Our target is a helix-turn-helix domain protein from the Bacteroidota/Chlorobiota group: MIKINRIAEVFNEHSVYNRRIAELLDVSESTVSRWVHNKQQPDVHKLYKIAEYLKIDIRDLFYPTKWSDGK

Our starting binder is an antibody Fv: VH: QVQLQQSGPRLVRPSQTLSLTCAISGDSVSATFVQWSWIRQSPSRGLEWLGRTFYSRRWKDDYAVSVKSRITVNPDTSRNQFTLQLNSVTPEDTALYYCARNSFDGEEPLRGFGYWGQGTLVTVSS VL: QSALTQPASVSGSPGQSITISCTGTSSDVERFEGVSWYQQHPDKAPKVLLYEVSKRPSGVSSRFSGSKSGNTASLTISGLQAEDQADYHCSSNVSPRIRVFGGGTKLTVL

Modelled complex:
């Protein structure tokens, strides 16, 4: 499984709990858990809401890619 | 099995720097999804969270407002440990100091402080 | 100014239930999703009893339960036993990255 999002790290850093995000986005805690483990990805609207709630750049929810380095 | 073993001097003179070390076994100080904290306890203040260090793409740290100007928590990956430095101590810094680990396991994130060091009573006096 | 207020002491008799409260400021209700509780016997490090309000780590008796309402979290100990005589501490965040402990509660089993 490819680790695309870093939501787990961001939640740990900001002391954010799956239950709170589940309430915020009107989804189940198991859905948030699947996002956290990269078993499923939130849609772009949900990613936007998470970044807004945490007051972070939406790009911080992802691991950087290096493909633009030409290497 | 994760274990935290503390070391450091038990007597520090006023105005000096208090330094304590927490050696980690059964885990890595650079492990993702864990946080390494210092917590102290005194009869007058109870338990007091001082700060943490953790690795998330880079090393990060956070400190309680009450000590922020004097505290540093540092990881040491080569020795698999982390340290507390508290500058300019006064007798009010006399306390039982603990290191502690908070973990995240994906199903139950932020599981509280599940592992604690044995404690180090540090006395600040002349 | 303590961000989390606990009663200084509570008491109960063996077999009874007791509840220890942990109250924060009114503006921080979301902080109580991350409330954790610790038991501390004399001369021992604290031991986690509950995290995320009501979740129990493996090895913690089901006699310990937790709940919250608004800015107040509660630890309930049912079937009180002599070994439950200890100090109890709550902890939560004052901001996303900064944690605090309550003042602690001494439980006496009579």
């Amino acid at each position: 499984m490819i680790k695309i999002n870093r939501i787990a790290e961001v939640f740990n850093e900001h002391s954010v709990y799956n239950r709170r995000i589940a309430e915020l986005l009107d989804v189940s805690e198991s859905t948030v858990s699947r996002w956290v483990h990269n078993k499923q990805q939130p849609d772009v609207h949900k990613l936007y809401k998470i970044a807004e709630y945490l007051k972070i750049d939406i790009r911080d929810l992802f691991y950087p890619t290096k493909w633009s380095d030409g290497k | 099995q994760v274990q935290l073993q503390q070391s450091g001097p038990r007597l520090v003179r006023p105005s000096q720097t208090l330094s304590l070390t927490c050696a980690i076994s059964g885990d890595s100080v650079s492990a993702t999804f864990v946080q390494w904290s210092w917590i102290r306890q005194s009869p007058s203040r109870g338990l007091e969270w001082l700060g943490r260090t953790f690795y998330s793409r880079r090393w990060k740290d956070d400190y309680a407002v009450s000590v922020k100007s004097r505290i540093t928590v540092n990881p040491d990956t080569s020795r698999n440990q982390f340290t507390l430095q508290l500058n300019s101590v006064t007798p009010e810094d006399t306390a039982l100091y603990y290191c502690a680990r908070n973990s995240f396991d994906g199903e139950e994130p932020l599981r509280g402080f599940g592992y604690w060091g044995q404690g180090t009573l540090v006395t600040v006096s002349s | 100014q303590s961000a989390l207020t606990q009663p200084a002491s509570v008491s109960g008799s063996p077999g009874q239930s007791i509840t220890i409260s942990c109250t924060g400021t009114s503006s921080d209700v979301e902080r109580f999703e991350g409330v954790s509780w610790y038991q501390q016997h004399p001369d021992k490090a604290p031991k986690v009893l509950l995290y995320e309000v009501s979740k129990r780590p493996s090895g913690v008796s089901s006699r310990f339960s937790g709940s919250k309402s608004g800015n107040t979290a509660s630890l309930t100990i049912s079937g009180l036993q002599a070994e439950d005589q200890a100090d109890y501490h709550c902890s939560s965040n004052v901001s996303p990255r900064i944690r605090v402990f309550g003042g602690g509660t001494k439980l006496t089993v009579l």

I'll mark heavy-chain residues H: and light-chain residues L:, and leave target residues without a prefix. Numbering runs sequentially along each chain, not by an antibody scheme. However plausible they look, all the structures and binding effects here are computed, not measured.

Let's start with the site. The heavy chain meets a helix carrying Ala8, Glu9, Asn12 and Glu13, with Arg6 nearby, and also reaches His37. The light chain covers His14, Ser15, Tyr17, Arg19 and Arg20. We make each mutant from the best design so far, the reference, and compare the two.

## Mutant 1: H:Glu107

We begin in CDR-H3, swapping H: glutamate 107 to glutamine. The glutamate rests against His37. Predicted affinity falls, so we keep the starting design. The mutant cannot be placed reliably on the target, which leaves us without contacts to explain the loss.

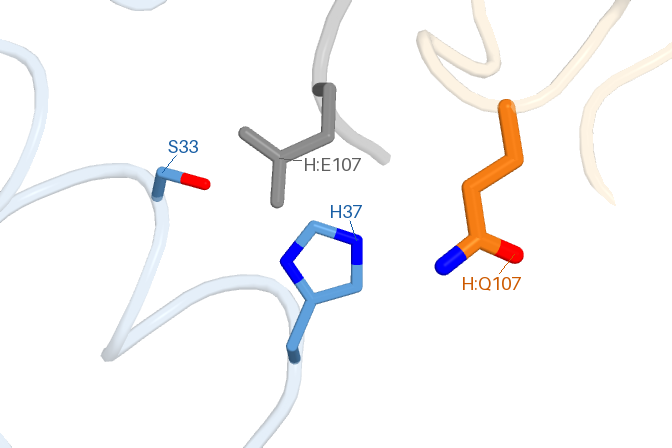
H: glutamate 107 (gray) to glutamine (orange), overlaid on the earlier pose, with target residues Ser33 and His37 in blue. Only one of the repeated predictions is pictured each time, with dashes for its possible hydrogen bonds; a bond that most other predictions lack is treated as absent in the text.

## Mutant 2: H:Pro109

Two residues along, we change H: proline 109 to threonine. The proline has no lasting contact with the target. Predicted binding is unchanged, and the reference stays. Threonine finds no steady partner either, although around Glu13 a hydrogen bond from H:Ser56 appears and a salt bridge from L:Arg97 disappears.

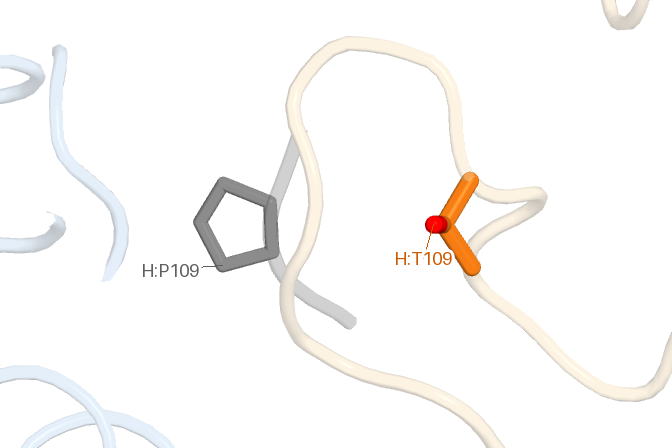
H: proline 109 to threonine, with the old binder overlaid on the new pose and no target residue close by.

## Mutant 3: H:Phe33

In CDR-H1, we swap H: phenylalanine 33 to leucine, replacing a ring that lies against Ala8 and Glu9. Predicted affinity rises, and this becomes our reference.

Leucine touches the same two residues. Elsewhere, H:Phe104 now meets Ser15, while H:Thr32 leaves Glu9 and L:Arg97 loses its salt bridge to Glu13. Perhaps the smaller hydrophobic side chain lets the loops settle more comfortably on the helix.

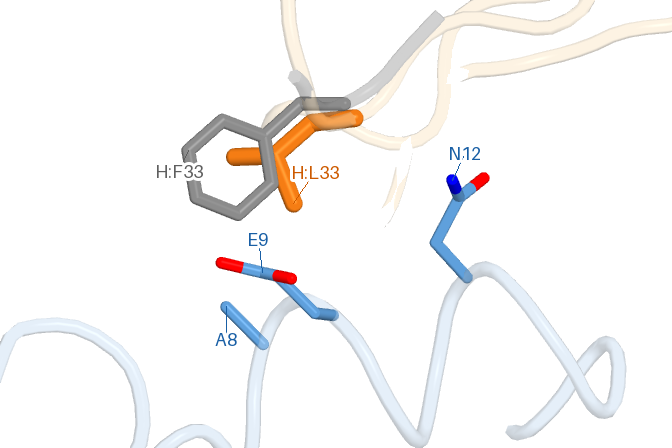
H: phenylalanine 33 to leucine, beside Ala8, Glu9 and Asn12.

## Mutant 4: L:Pro96

Now take L: proline 96 to histidine, in CDR-L3. Proline sits against His14, and its backbone hydrogen-bonds to Ser15. The mutant ranks about level, so proline stays.

Histidine keeps both contacts, bonds to the backbone of His14 and reaches Tyr53, and the L:Arg97 salt bridge returns. Notice that added contacts need not mean better predicted binding.

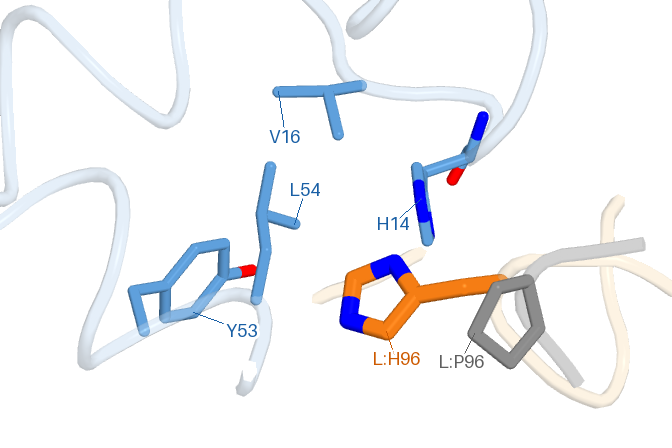
L: proline 96 to histidine, near His14, Val16 and Tyr53.

## Mutant 5: H:Arg57

What about reversing a charge in CDR-H2, with H: arginine 57 to glutamate? The arginine lies against Arg6, positive beside positive. The swap is computed to be neutral and is not kept. Glutamate does form a salt bridge with Arg6, but the cost of pulling charged groups from water may cancel the benefit.

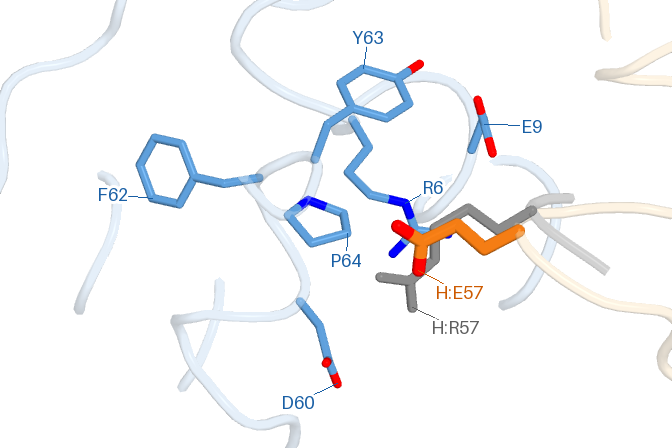
H: arginine 57 to glutamate, among Arg6, Glu9, Asp60 and Pro64.

## Mutant 6: H:Asn102

Back in CDR-H3, we swap H: asparagine 102 to tyrosine, where the asparagine has no regular partner on the target. Predicted affinity holds steady, and so does the reference. Even this larger side chain only grazes Tyr17, probably too lightly to matter.

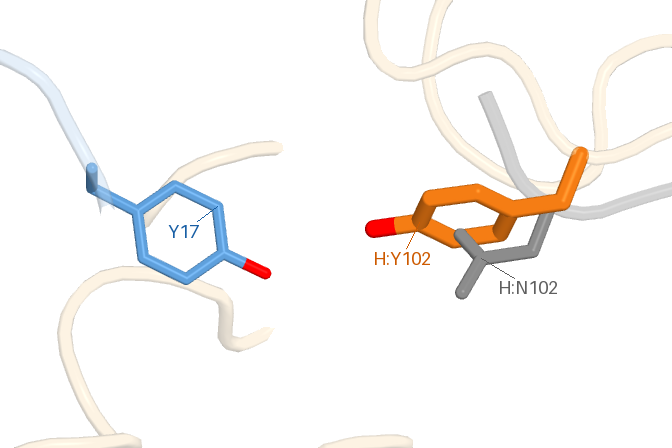
H: asparagine 102 to tyrosine, with Tyr17.

## Mutant 7: L:Gly34

Next comes L: glycine 34 to isoleucine, in CDR-L1. The glycine just brushes Tyr17. This swap is predicted to destabilize the complex, and we drop it.

Isoleucine does press against Tyr17, but L:Glu33 loses its contact with that ring, and H:Phe104 loses Phe11. The added bulk seems to displace its neighbours.

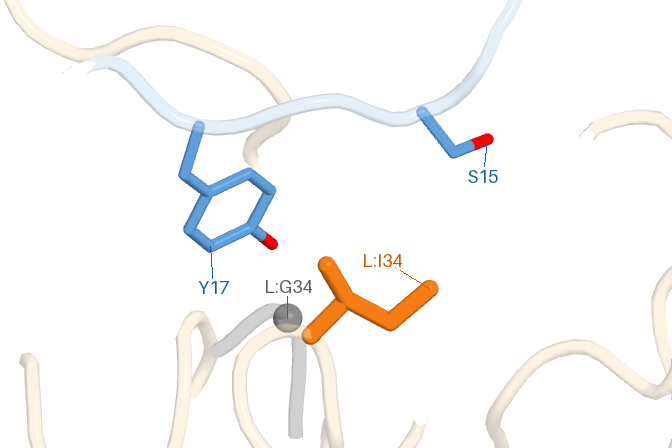
L: glycine 34 to isoleucine, beside Ser15 and Tyr17.

## Mutant 8: H:Ser56

Consider H: serine 56 to arginine, in CDR-H2. The serine nestles against Glu13 and hydrogen-bonds to it, to Arg6 and to Glu9. Predicted affinity falls sharply, and serine stays.

No trustworthy bound structure emerges, so we can only infer the cause. A long, charged side chain probably cannot fit where a small hydroxyl serves that polar cluster, and Arg6 may repel it.

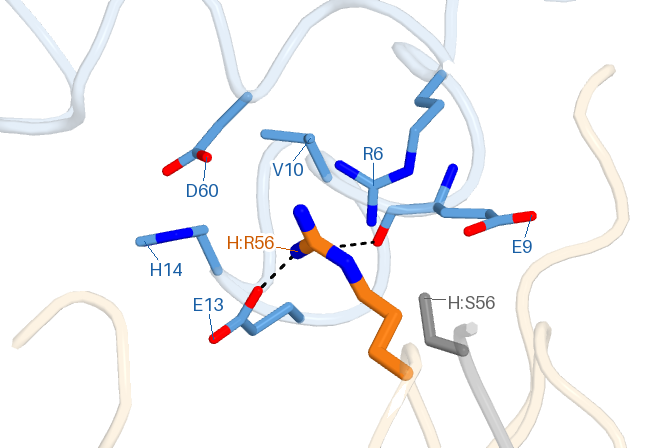
H: serine 56 to arginine, among Arg6, Glu9, Glu13 and Asp60.

## Mutant 9: H:Arg57

Next door, we swap H: arginine 57 to tyrosine, again replacing the residue that leans on Arg6. The mutant ranks lower and is set aside. The ring lies against Pro64 instead, which suggests that this contact is a poor exchange for a flexible, charged side chain beside Arg6.

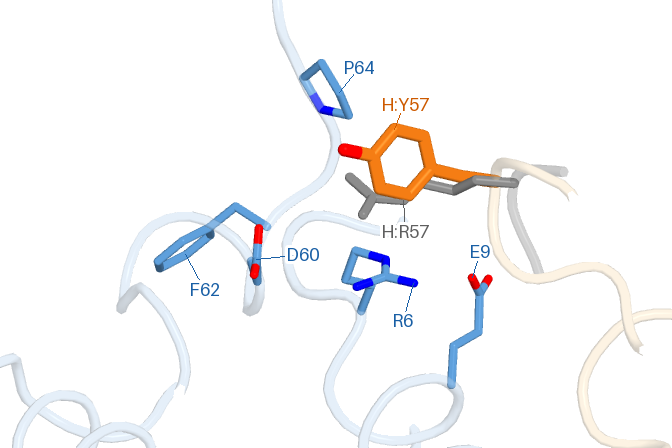
H: arginine 57 to tyrosine, near Arg6, Asp60 and Pro64.

## Mutant 10: H:Val34

In CDR-H1, we change H: valine 34 to histidine. Valine makes only glancing contact with Asn12. Predicted binding is much the same, and we keep valine. Histidine is just as peripheral, which may be why, although neighbouring H:Gln35 now rests against Asn12.

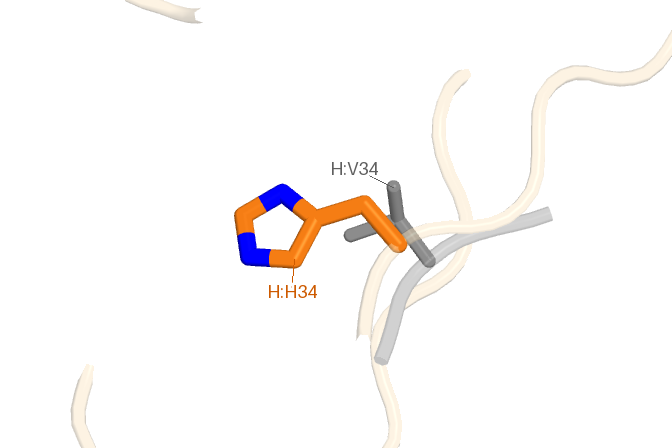
H: valine 34 to histidine, with no target residue near enough to draw.

## Mutant 11: L:Ser54

Over in CDR-L2, we swap L: serine 54 to aspartate. The serine scarcely reaches Arg19. The swap is computed to be favorable, and we carry it forward alongside H:Leu33.

Aspartate forms a salt bridge with Arg19, with no other contacts changing. The likely gain is that a marginal contact becomes a pairing of opposite charges, for little extra bulk.

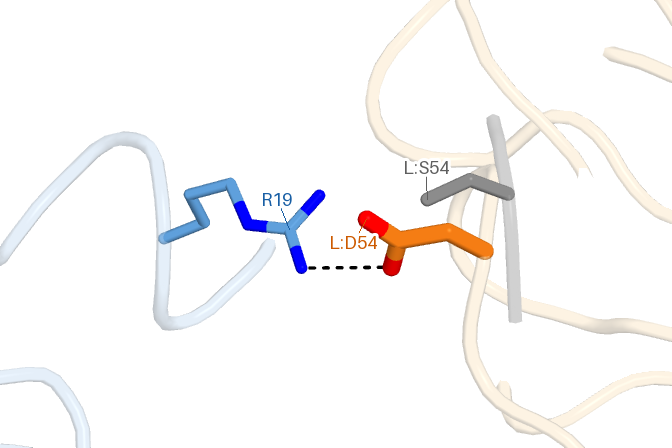
L: serine 54 to aspartate, beside Arg19.

## Mutant 12: H:Gly106

We return to CDR-H3 for H: glycine 106 to aspartate. The glycine has no consistent hold on the target. Predicted binding is improved, and the aspartate joins the reference.

The new residue hydrogen-bonds to Asn18, Ser33 and His37. All have side chains that can donate hydrogen bonds, and a carboxylate is a good acceptor, so it plausibly anchors the loop to this polar patch.

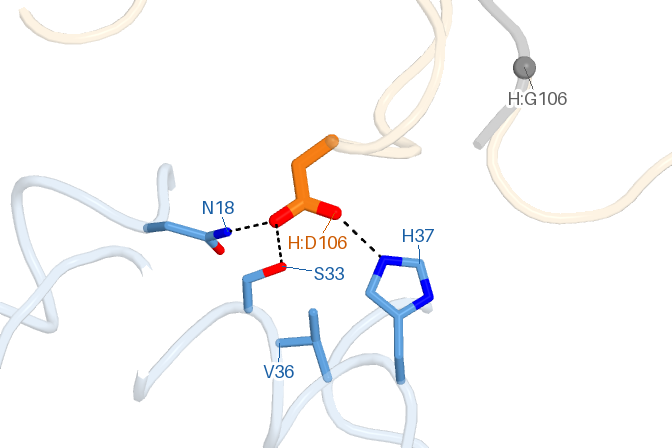
H: glycine 106 to aspartate, with the old binder overlaid on the new pose, near Asn18, Ser33 and His37.

## Mutant 13: H:Phe104

In the same loop, we try H: phenylalanine 104 to glutamate. The ring is bedded among Phe11, Asn12, Ser15 and Tyr17. Predicted binding is reduced, so phenylalanine stays.

Glutamate still touches Tyr17, and its backbone bonds to Asn12, but Phe11 and Ser15 are lost. Despite new hydrogen bonds elsewhere, H:Ser56 also lets go of Glu13. A charge is probably costly in this niche, with no positive partner to balance it.

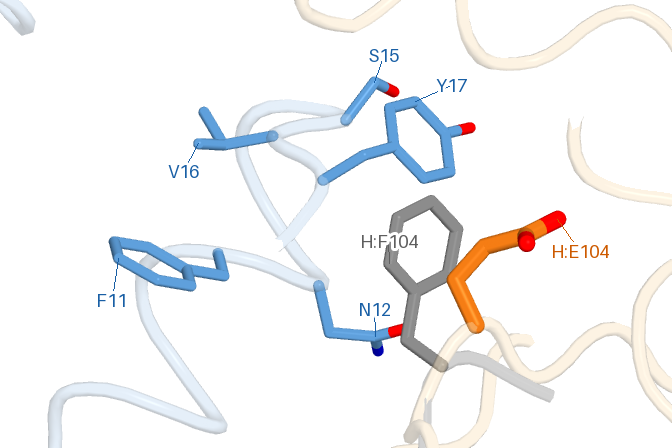
H: phenylalanine 104 to glutamate, among Phe11, Asn12, Ser15 and Tyr17.

## Mutant 14: H:Glu107

Here we swap H: glutamate 107 to lysine. In the current reference, the glutamate touches His37 and forms a salt bridge with Lys39. The two designs rank about equally, and we retain glutamate.

Lysine gives up the bridge but stays against His37, so the negative charge appears dispensable. The contacts don't tell us why glutamine fared worse in the starting design.

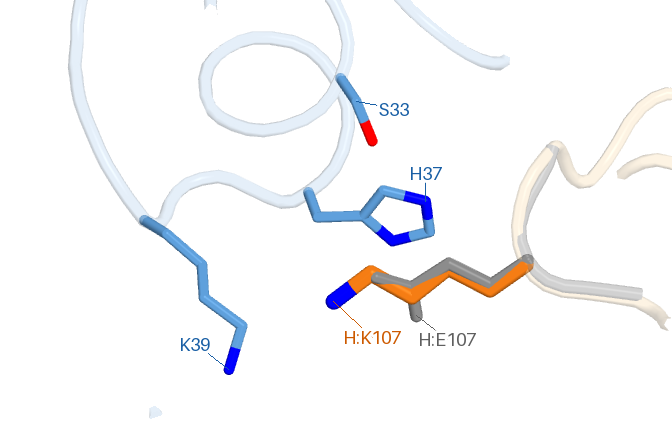
H: glutamate 107 to lysine, near Ser33, His37 and Lys39.

## Mutant 15: H:Phe104

Now take H: phenylalanine 104 to glutamine, again removing the ring from Phe11, Asn12, Ser15 and Tyr17. Predicted affinity is essentially unchanged, and the reference stands.

Glutamine lies against Asn12 and Tyr17 and hydrogen-bonds to the backbones of Phe11 and Val16. Unlike glutamate, it is neutral and its side chain can donate hydrogen bonds, which may make up for the missing ring.

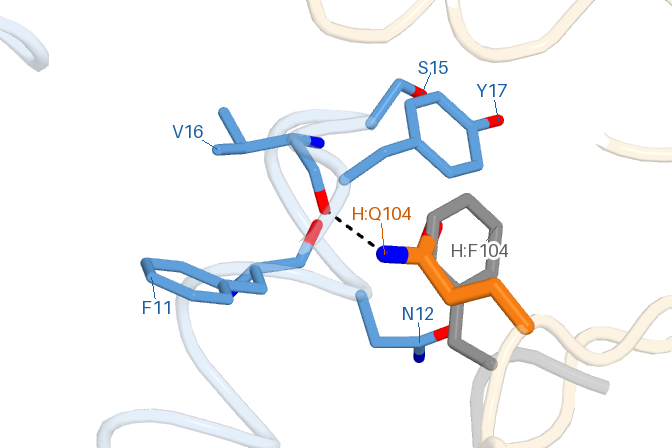
H: phenylalanine 104 to glutamine, among Phe11, Asn12, Val16 and Tyr17.

## Mutant 16: L:Pro96

In CDR-L3, we change L: proline 96 to threonine. Recall that proline touches His14 and bonds through its backbone to Ser15. The computed effect is neutral, so proline remains. Threonine reproduces both contacts, as histidine did, and that may be all this position requires.

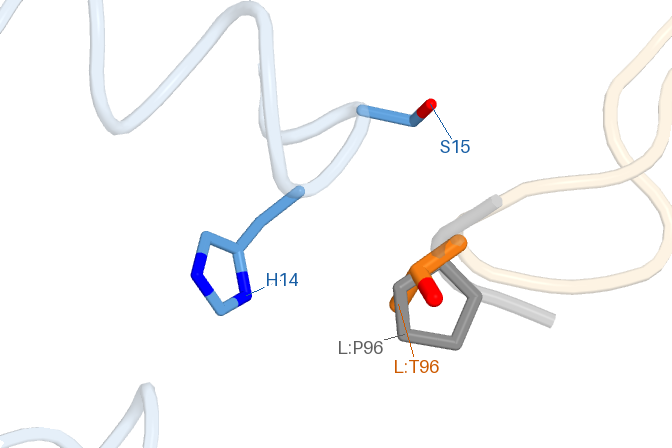
L: proline 96 to threonine, beside His14 and Ser15.

## Mutant 17: H:Arg57

We swap H: arginine 57 to tryptophan, at the contact with Arg6. This is computed to be unfavorable, and arginine stays. Like tyrosine, tryptophan leaves Arg6 for Pro64. Both rings rank lower while glutamate is tolerated, so staying with Arg6 seems to matter more than the sign of the charge.

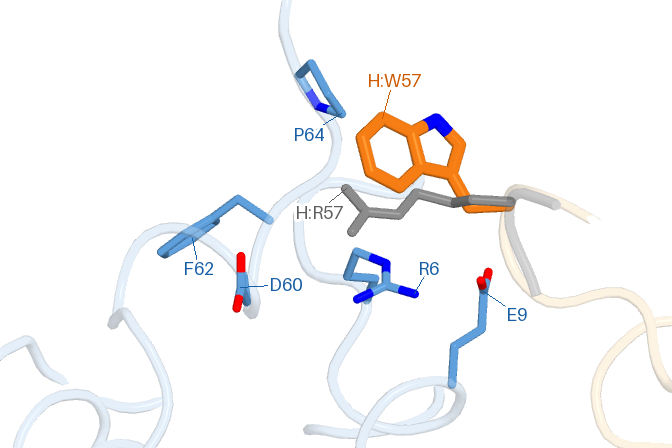
H: arginine 57 to tryptophan, near Arg6, Asp60 and Pro64.

## Mutant 18: H:Phe54

Also in CDR-H2, we change H: phenylalanine 54 to asparagine. The ring lies against Glu13. Predicted affinity falls, and we keep phenylalanine.

Asparagine loses Glu13 and only skims Asn12. New contacts from H:Thr32, H:Phe104 and H:Asp105 apparently don't compensate. A broad ring probably covers the carbon stem of Glu13 as a short amide cannot.

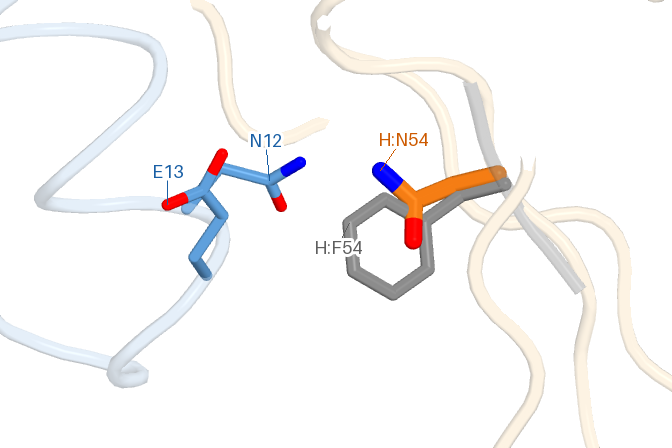
H: phenylalanine 54 to asparagine, beside Asn12 and Glu13.

## What this target wants

Our best design combines H:Leu33, L:Asp54 and H:Asp106. It ranks far higher than the start, and its interface is predicted with confidence.

Here is its sequence: VH: QVQLQQSGPRLVRPSQTLSLTCAISGDSVSATLVQWSWIRQSPSRGLEWLGRTFYSRRWKDDYAVSVKSRITVNPDTSRNQFTLQLNSVTPEDTALYYCARNSFDDEEPLRGFGYWGQGTLVTVSS VL: QSALTQPASVSGSPGQSITISCTGTSSDVERFEGVSWYQQHPDKAPKVLLYEVDKRPSGVSSRFSGSKSGNTASLTISGLQAEDQADYHCSSNVSPRIRVFGGGTKLTVL

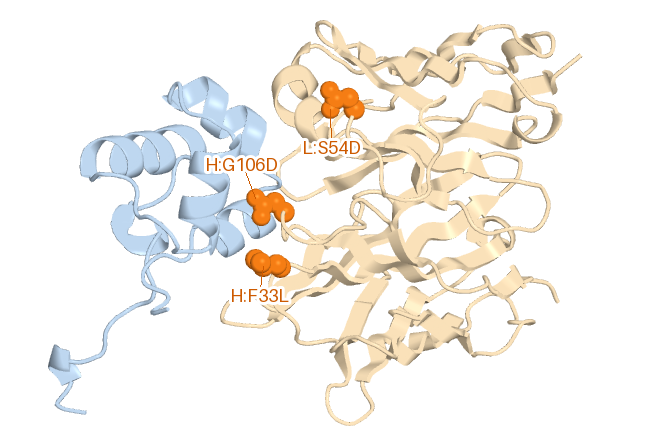
The final complex, with the target pale blue, the binder pale orange and the side chains changed from the start as orange spheres.

So what do the predictions favor? Along the helix from Ala8 to Glu13, they favor leucine over phenylalanine at H:33, a ring at H:54 and a small hydrogen-bonding serine at H:56, supported by H:Gln35 on Asn12 and H:Lys60 on Glu13. They favor aspartates where partners are waiting, at L:54 facing Arg19 and at H:106 facing Asn18, Ser33 and His37. At H:104 they prefer an uncharged side chain, phenylalanine or glutamine, while L:96 tolerates each residue tried.

They disfavor arginine at H:56 most strongly. They also count against aromatic rings at H:57, isoleucine's bulk at L:34, asparagine at H:54, glutamate at H:104 and, for unclear reasons, glutamine at H:107.